Q: A phenylalanine stands out on one helix of the target, an RNA polymerase subunit H/Rpb5 C-terminal domain-containing protein from a viral metagenome.

The target sequence is: MNSETIDILYRSRITLLDHLETDGYDTTPYRKFSPKEIGEMVKAGPVQGAPPALMMELQRKEPVEGKHNKCLILYTLGKIKQKLVPFTTKIIENEEGGSTFDASTTELIIITLETIAPNFHATALACYNNHKAKVRFFQAAAIINNPLKHFLVPNHERVPANQEEELLKGLYAKKSQLPFIRFHEDPVARIIGLVPGEIVKITRPSLTAGECIGYRVCVP

The starting 64-residue minibinder is: MLEYFREQAKKYGFKSVEELLEIALGGAISLYDYYEKKAPGAEDMVEWLREKIEILRALLREVQ

Predicted structure:
């Protein structure tokens, strides 16, 4: 593994942790790593009885209704593009026994060195449809620019499920009449973790009205 | 605005503000391309990102 790849893994890890902290996760256990330590973890390879290299398991600081309490982050340093389904199934169905993934409490983020192709979106959707597992894929190199999300994109906030009926009544609309935002394929939907059926509120500054508000529904 | 990006570059370990701005511009162009080509009804995102791209290009000219 060359130094450029180690630097990408290190920078993307910092960026990912900042994002997850903003989403309410306790990142403290994983903040004190260096590029050298990242390189050593990767060079050592798998150790039987030990967690996979670079693995992180985060706990949410306070429970939030409708959100997972844990986030499992796994890195794939090899090529998984052609074997995404077996790769994800092994994790979700807990095939190794020692690790306990529970889709009802834990969301899964998989960091890859590969470019995210359309079959990654399809696999993420299948995980949700078949196992109710929230799985997201990110290319490590692409995460590096995420610290500028608040500059690059207007604010996107998930609408809690218990507020949807009142919202739709006030809009005189059915959910199906809202503009769409594509599950996993849309980069903003992917980073904020929307699943099909969820509504997102998009807030833009407006010179005349203070704010301009729009809504979209996440679709497959 | 440039000082904000300098602070972000230091916080996230970039070699320079120029490196960060180049990465951000690439990200903005990638997002612009997605919304323009594959997200029907996202003209608001396209215009938003066009403005951000212009800002990033101006900042890059300032530091290059």
């Amino acid at each position: 593994m060359n130094s450029e790849t180690i630097d990408i893994l290190y920078r993307s890890r910092i960026t990912l942790l900042d994002h997850l902290e903003t989403d309410g996760y306790d990142t403290t256990p994983y903040r004190k790593f260096s590029p050298k330590e990242i390189g050593e973890m990767v060079k050592a390879g798998p150790v039987q009885g030990a967690p996979p290299a670079l693995m992180m398991e985060l706990q949410r600081k306070e429970p939030v209704e409708g959100k997972h309490n844990k986030c499992l982050i796994l890195y794939t340093l090899g090529k998984i593009k052609q074997k995404l389904v077996p790769f994800t199934t092994k994790i979700i169905e807990n095939e190794e026994g020692g690790s306990t993934f529970d889709a009802s409490t834990t969301e899964l983020i998989i960091i890859t060195l590969e470019t995210i192709a359309p079959n990654f979106h399809a696999t993420a959707l299948a995980c949700y449809n078949n196992h109710k597992a929230k799985v997201r894929f990110f290319q490590a190199a692409a995460i590096i620019n995420n610290p500028l999300k608040h500059f690059l994109v207007p604010n996107h906030e998930r609408v809690p499920a218990n507020q949807e009926e009142e919202l739709l009544k006030g809009l005189y609309a059915k959910k199906s009449q809202l503009p769409f935002i594509r599950f996993h394929e849309d980069p903003v939907a992917r980073i904020i973790g929307l699943v099909p059926g969820e509504i997102v509120k998009i807030t833009r500054p407006s010179l005349t009205a203070g704010e301009c508000i729009g809504y979209r529904v996440c679709v497959p | 605005m440039l000082e904000y990006f300098r602070e972000q570059a230091k916080k996230y370990g970039f070699k320079s503000v120029e490196e960060l701005l180049e990465i951000a511009l690439g990200g903005a162009i990638s997002l612009y391309d997605y919304y323009e080509k594959k997200a029907p009804g996202a003209e608001d995102m396209v215009e938003w990102l066009r403005e951000k791209i212009e800002i990033l290009r101006a900042l890059l000219r300032e530091v290059q």

How does the binder meet that phenylalanine?

A: It surrounds target Phe151 with Met1, Phe5, Lys52, Ile55 and Leu56. Nearby, the target offers nonpolar Pro147, Leu148 and Leu152, while Asp18, Asp186 and Arg216 add charge to the site. All structures and effects on binding here are a prediction model's plausible guesses, not measurements.

Q: What does Lys52→Arg do in the binder's third helix?

A: Predicted binding stays about the same. Either side chain rests against target Phe151, and both are long and positively charged, which may make them interchangeable here. The starting sequence remains the working design.

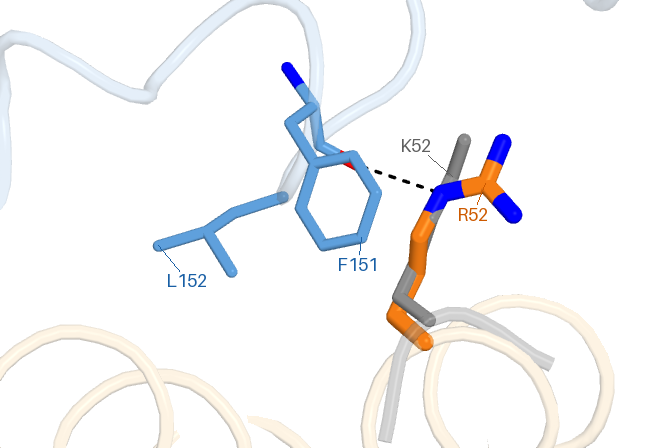
Lys52→Arg, with the old side chain in gray, the new one in orange, and target Phe151 and Leu152 in blue. These views use one predicted model apiece and draw its polar contacts as dashes; the text counts only contacts that most of the models share.

Q: And Leu31→Pro, in the second helix?

A: That is a large predicted loss, so leucine stays. Leucine sits against target Pro187, which proline only grazes, and binder Tyr12 loses its hydrogen bond to target Asp18. Proline lacks a backbone amide hydrogen, so it probably disturbs the helix too.

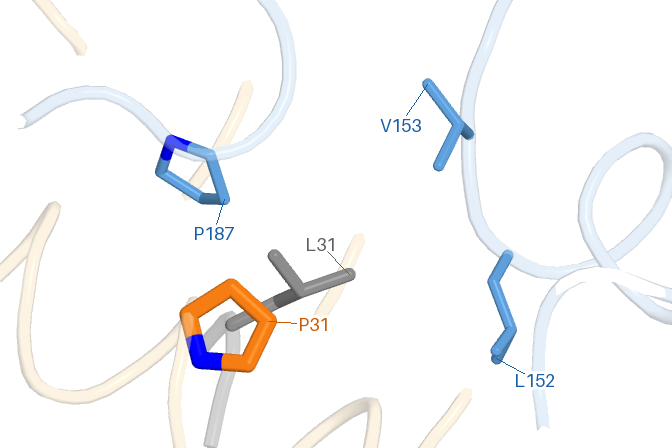
Leu31→Pro beside target Leu152, Val153 and Pro187.

Q: How does Phe5→Glu fare, in the first helix?

A: The prediction hardly moves, and the substitution is not kept. Glutamate gives up the ring's contacts with target Leu148 and Phe151, but binder Tyr4 now reaches Leu148, perhaps compensating.

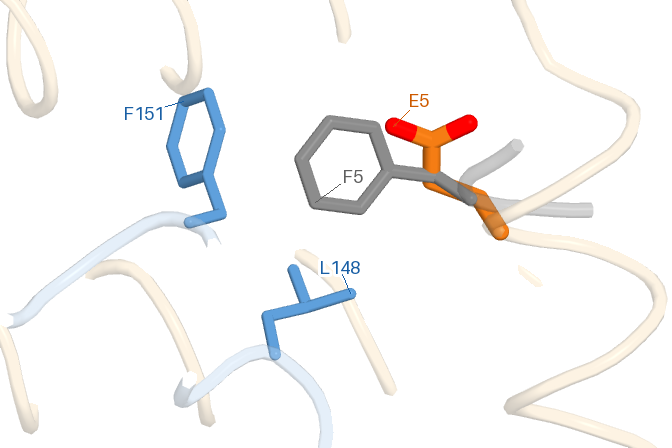
Phe5→Glu with target Leu148 and Phe151.

Q: What about Trp48→Ser, in the third helix?

A: The modelled interaction gets weaker. Tryptophan hydrogen-bonds to the backbone of target Leu152 and covers Val153, Pro154 and Pro205. Serine, apparently too short, holds none of these contacts, and binder Asp44 loses its salt bridge to target Arg216. Tryptophan stays.

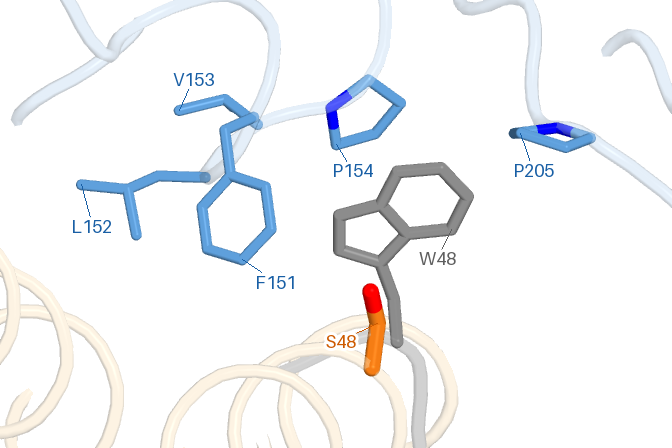
Trp48→Ser near target Leu152, Val153, Pro154 and Pro205.

Q: What comes of Leu20→Ile + Gly27→Leu, both in the second helix?

A: A predicted gain, and this candidate becomes the working design. Position 20 touches target Leu148 either way. Where glycine only brushes target Asn145, Leu27 reaches Lys149 and Leu152, and binder Ala28 also meets Leu152. Filling that space plausibly helps, though neither substitution is tested alone.

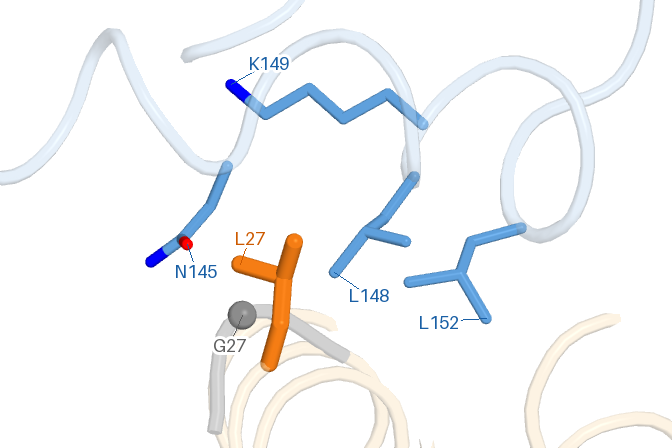
Gly27→Leu among target Asn145, Leu148, Lys149 and Leu152.

Q: And Tyr4→Phe + Leu27→Val + Tyr35→Arg?

A: Predicted binding is much weaker, and the candidate is dropped. In the working design, Tyr4 skims the target, Leu27 meets target Lys149 and Leu152, and Tyr35 hydrogen-bonds to target Asp186. The altered binder cannot be placed reliably, so its contacts and each substitution's share are unknown.

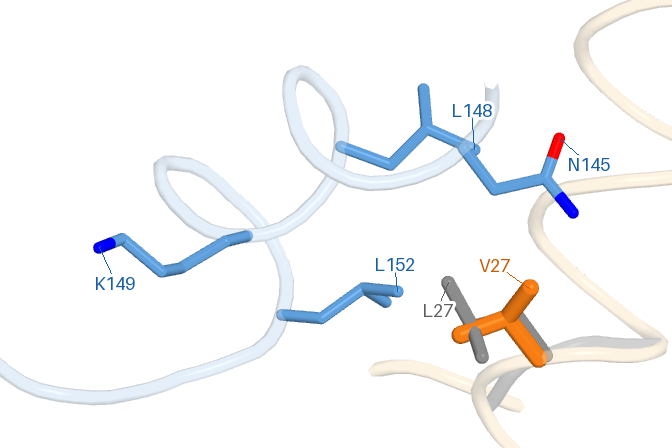
Leu27→Val with target Asn145, Leu148, Lys149 and Leu152.

Q: What happens with Glu36→Asp, in the second helix?

A: Essentially no predicted change. Neither acid makes lasting contact with the target, so shortening the side chain probably matters little. The working design keeps glutamate.

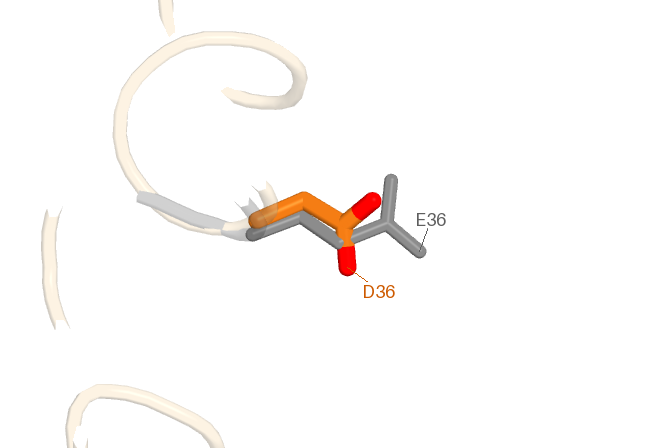
Glu36→Asp, with no target residue near enough to draw.

Q: How about Ala24→Val + Tyr35→His + Leu49→Met?

A: The modelled interaction gets much weaker, and none is kept. Valine presses closer than alanine to target Leu148 and Leu152, but histidine loses the hydrogen bond to target Asp186, and methionine largely lets go of Leu152. Binder Leu27 also leaves Leu152, and Ile55 leaves target Phe151. Crowding, the missing hydrogen bond or both could be responsible.

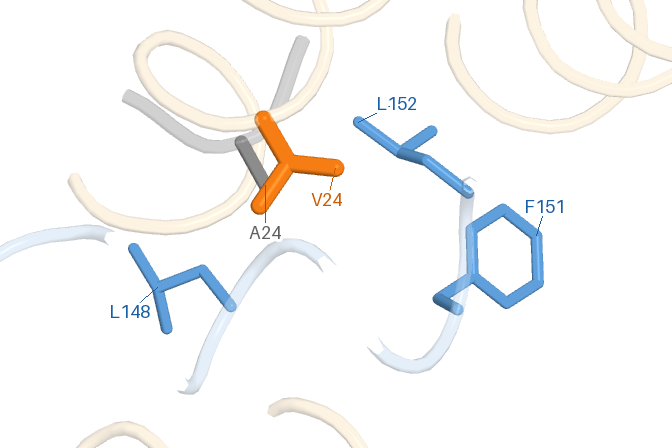
Ala24→Val beside target Leu148, Phe151 and Leu152.

Q: What does Phe5→Leu do?

A: Predicted binding is stronger, and leucine joins the working design. Phe5 at this stage touches only target Phe151, whereas leucine settles against Leu148. Binder Gln8 and Phe14 gain contact with target Pro147 while Tyr12 loses it, so the benefit may come from the first helix reseating.

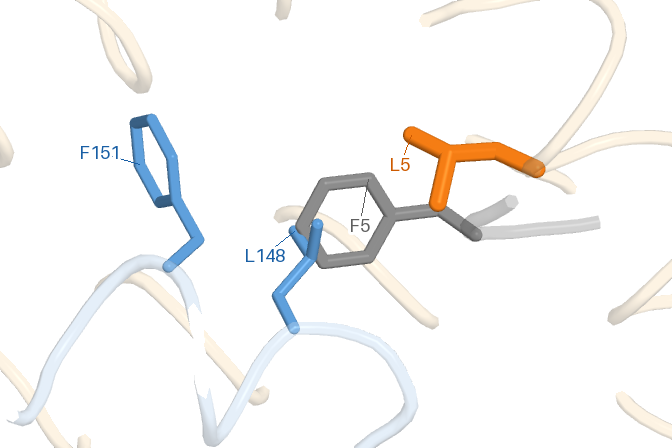
Phe5→Leu with target Leu148 and Phe151.

Q: And Gly13→Leu, in the loop after the first helix?

A: It brings a predicted loss, so glycine stays. Contacts do not explain this, since neither residue steadily touches the target. The turn may need a backbone shape that glycine adopts more easily.

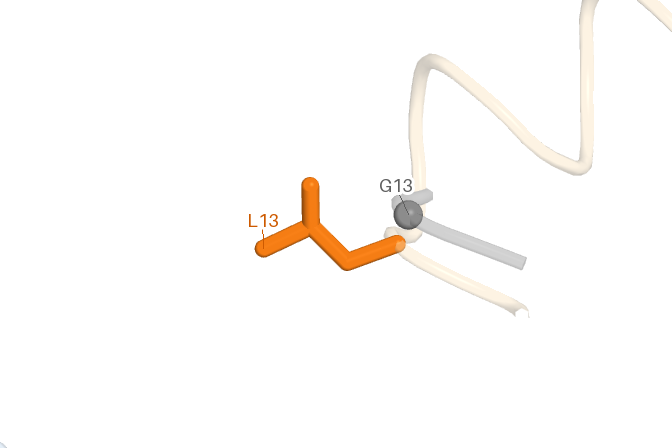
Gly13→Leu, with no target residue within drawing range.

Q: What about Leu5→Gln?

A: The predicted loss is large, and leucine is retained. Glutamine still lies against target Leu148, while binder Ile23 loses target Ile144. A polar amide may be costly when held against a nonpolar surface; the glutamate tolerated earlier, in a different background, stays clear of it.

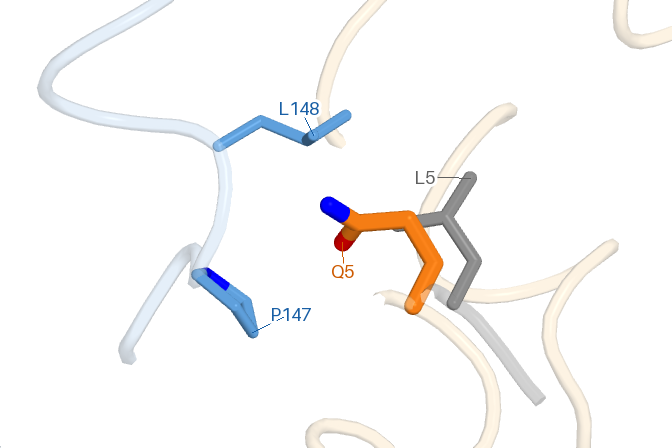
Leu5→Gln near target Pro147 and Leu148.

Q: How does Tyr4→Phe + Leu5→Phe + Gln8→Ile turn out?

A: The modelled interaction gets stronger, making this the working design. Phe4 engages target Phe151, where tyrosine only skims Pro147. Phe5 spans target Leu148 and Phe151, and Ile8 takes over glutamine's contact with Pro147. Binder Tyr12 also gains target Arg11, Ile14 and Thr15. A more nonpolar helix face seems to suit this patch, but the credit belongs to the set.

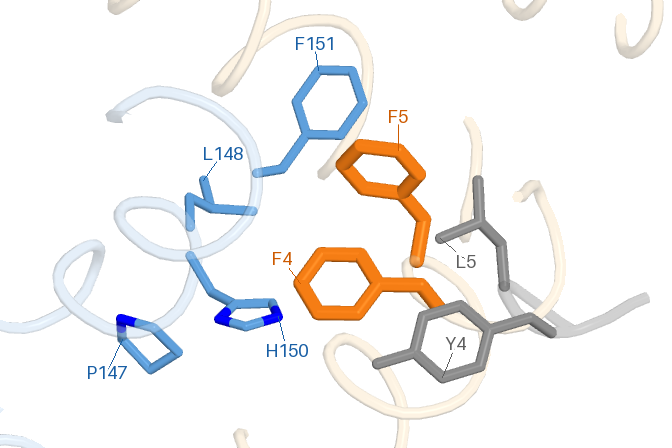
Leu5→Phe and Tyr4→Phe with target Pro147, Leu148, His150 and Phe151.

Q: And Phe4→Glu + Phe5→Tyr + Pro40→Ala?

A: Predicted binding is weaker, so the candidate is set aside. Positions 4 and 5 keep their partners, and loop position 40 still just brushes target Arg216. However, binder Met1 and Lys52 no longer lean on target Phe151. Added polarity around that ring may hurt, as might a looser loop without proline.

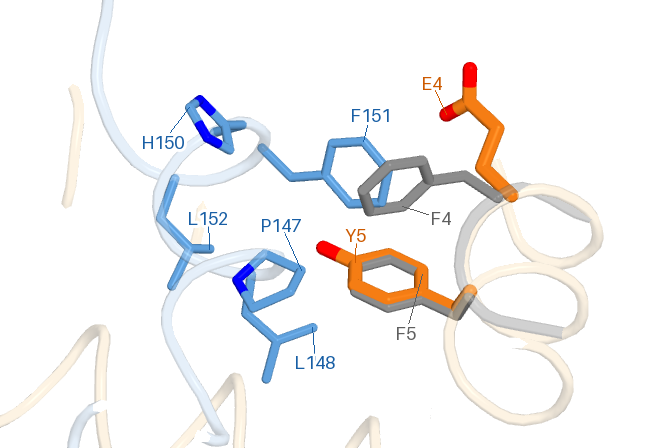
Phe5→Tyr and Phe4→Glu near target Pro147, Leu148 and Phe151.

Q: What follows from Leu27→Met + Asp44→Lys + Ile55→Met?

A: A large predicted loss, leaving the working design unchanged. Beforehand, Leu27 touches target Asn145 and Leu152, Asp44 forms a salt bridge with target Arg216, and Ile55 rests on target Phe151. Afterwards, no dependable arrangement of the complex emerges. Lysine could repel the arginine, but the two methionines may share the blame.

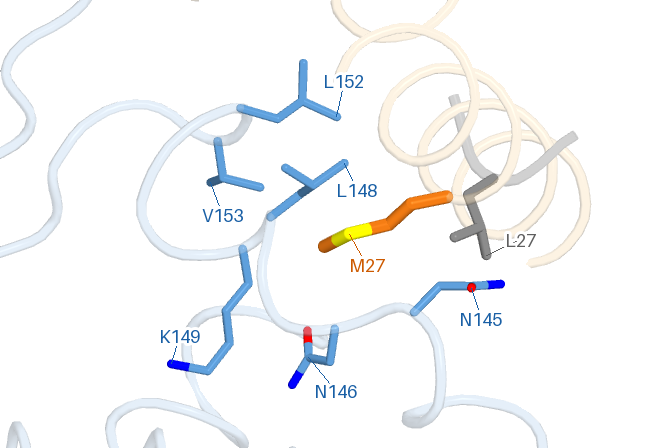
Leu27→Met among target Asn145, Leu148, Lys149 and Leu152.

Q: What does Tyr34→His do, in the second helix?

A: It gives a predicted loss, and tyrosine stays. Tyrosine lies across target Glu185, Asp186 and Pro187. Histidine keeps the latter two and hydrogen-bonds to Asp186, while binder Lys38 forms a salt bridge with Glu185. These polar links apparently do not replace the larger ring's coverage.

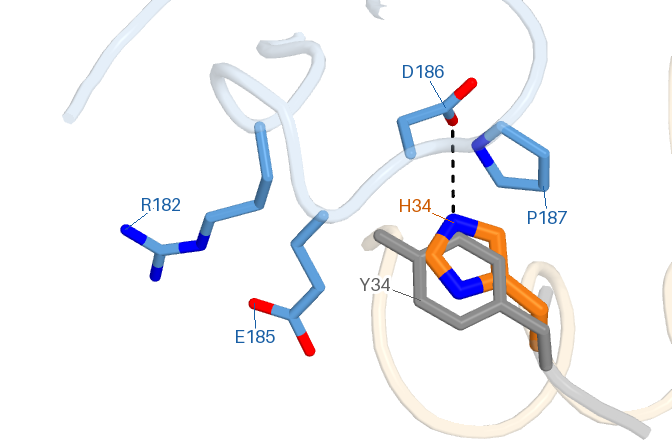
Tyr34→His with target Arg182, Glu185, Asp186 and Pro187.

Q: Which design is best overall?

A: The one carrying Tyr4→Phe + Gln8→Ile + Leu20→Ile + Gly27→Leu, with position 5 back at phenylalanine. Its predicted binding is much stronger than the starting design's, and its interface is modelled with confidence.

Its sequence is: MLEFFREIAKKYGFKSVEEILEIALGLAISLYDYYEKKAPGAEDMVEWLREKIEILRALLREVQ

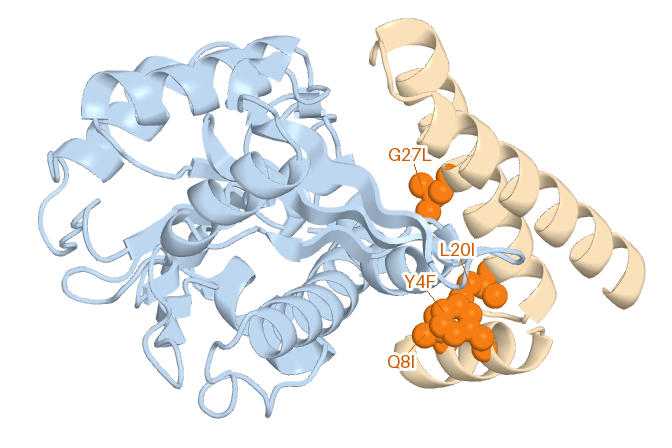
The whole final complex, with the target in pale blue, the binder in pale orange, and side chains that differ from the start as orange spheres.

Q: So what does this target want from a binder?

A: The predictions favor nonpolar cover over target Pro147, Leu148, Phe151 and Leu152, supplied by aromatic Phe4 and Phe5 and aliphatic Ile8, Ile20, Leu27 and Ile55. They also favor large rings at binder Trp48, against target Pro154, and Tyr34, which joins Leu31 on target Pro187. Polar links complete the interface, though none is tested alone: binder Tyr12 to target Asp18, Tyr35 to target Asp186, and Asp44 to target Arg216.

They disfavor proline at binder position 31, serine at 48, glutamine at 5, histidine at 34 and leucine in place of loop Gly13. Replacing Leu27, Tyr35 or Asp44 also looks risky, although that evidence comes only from combined substitutions.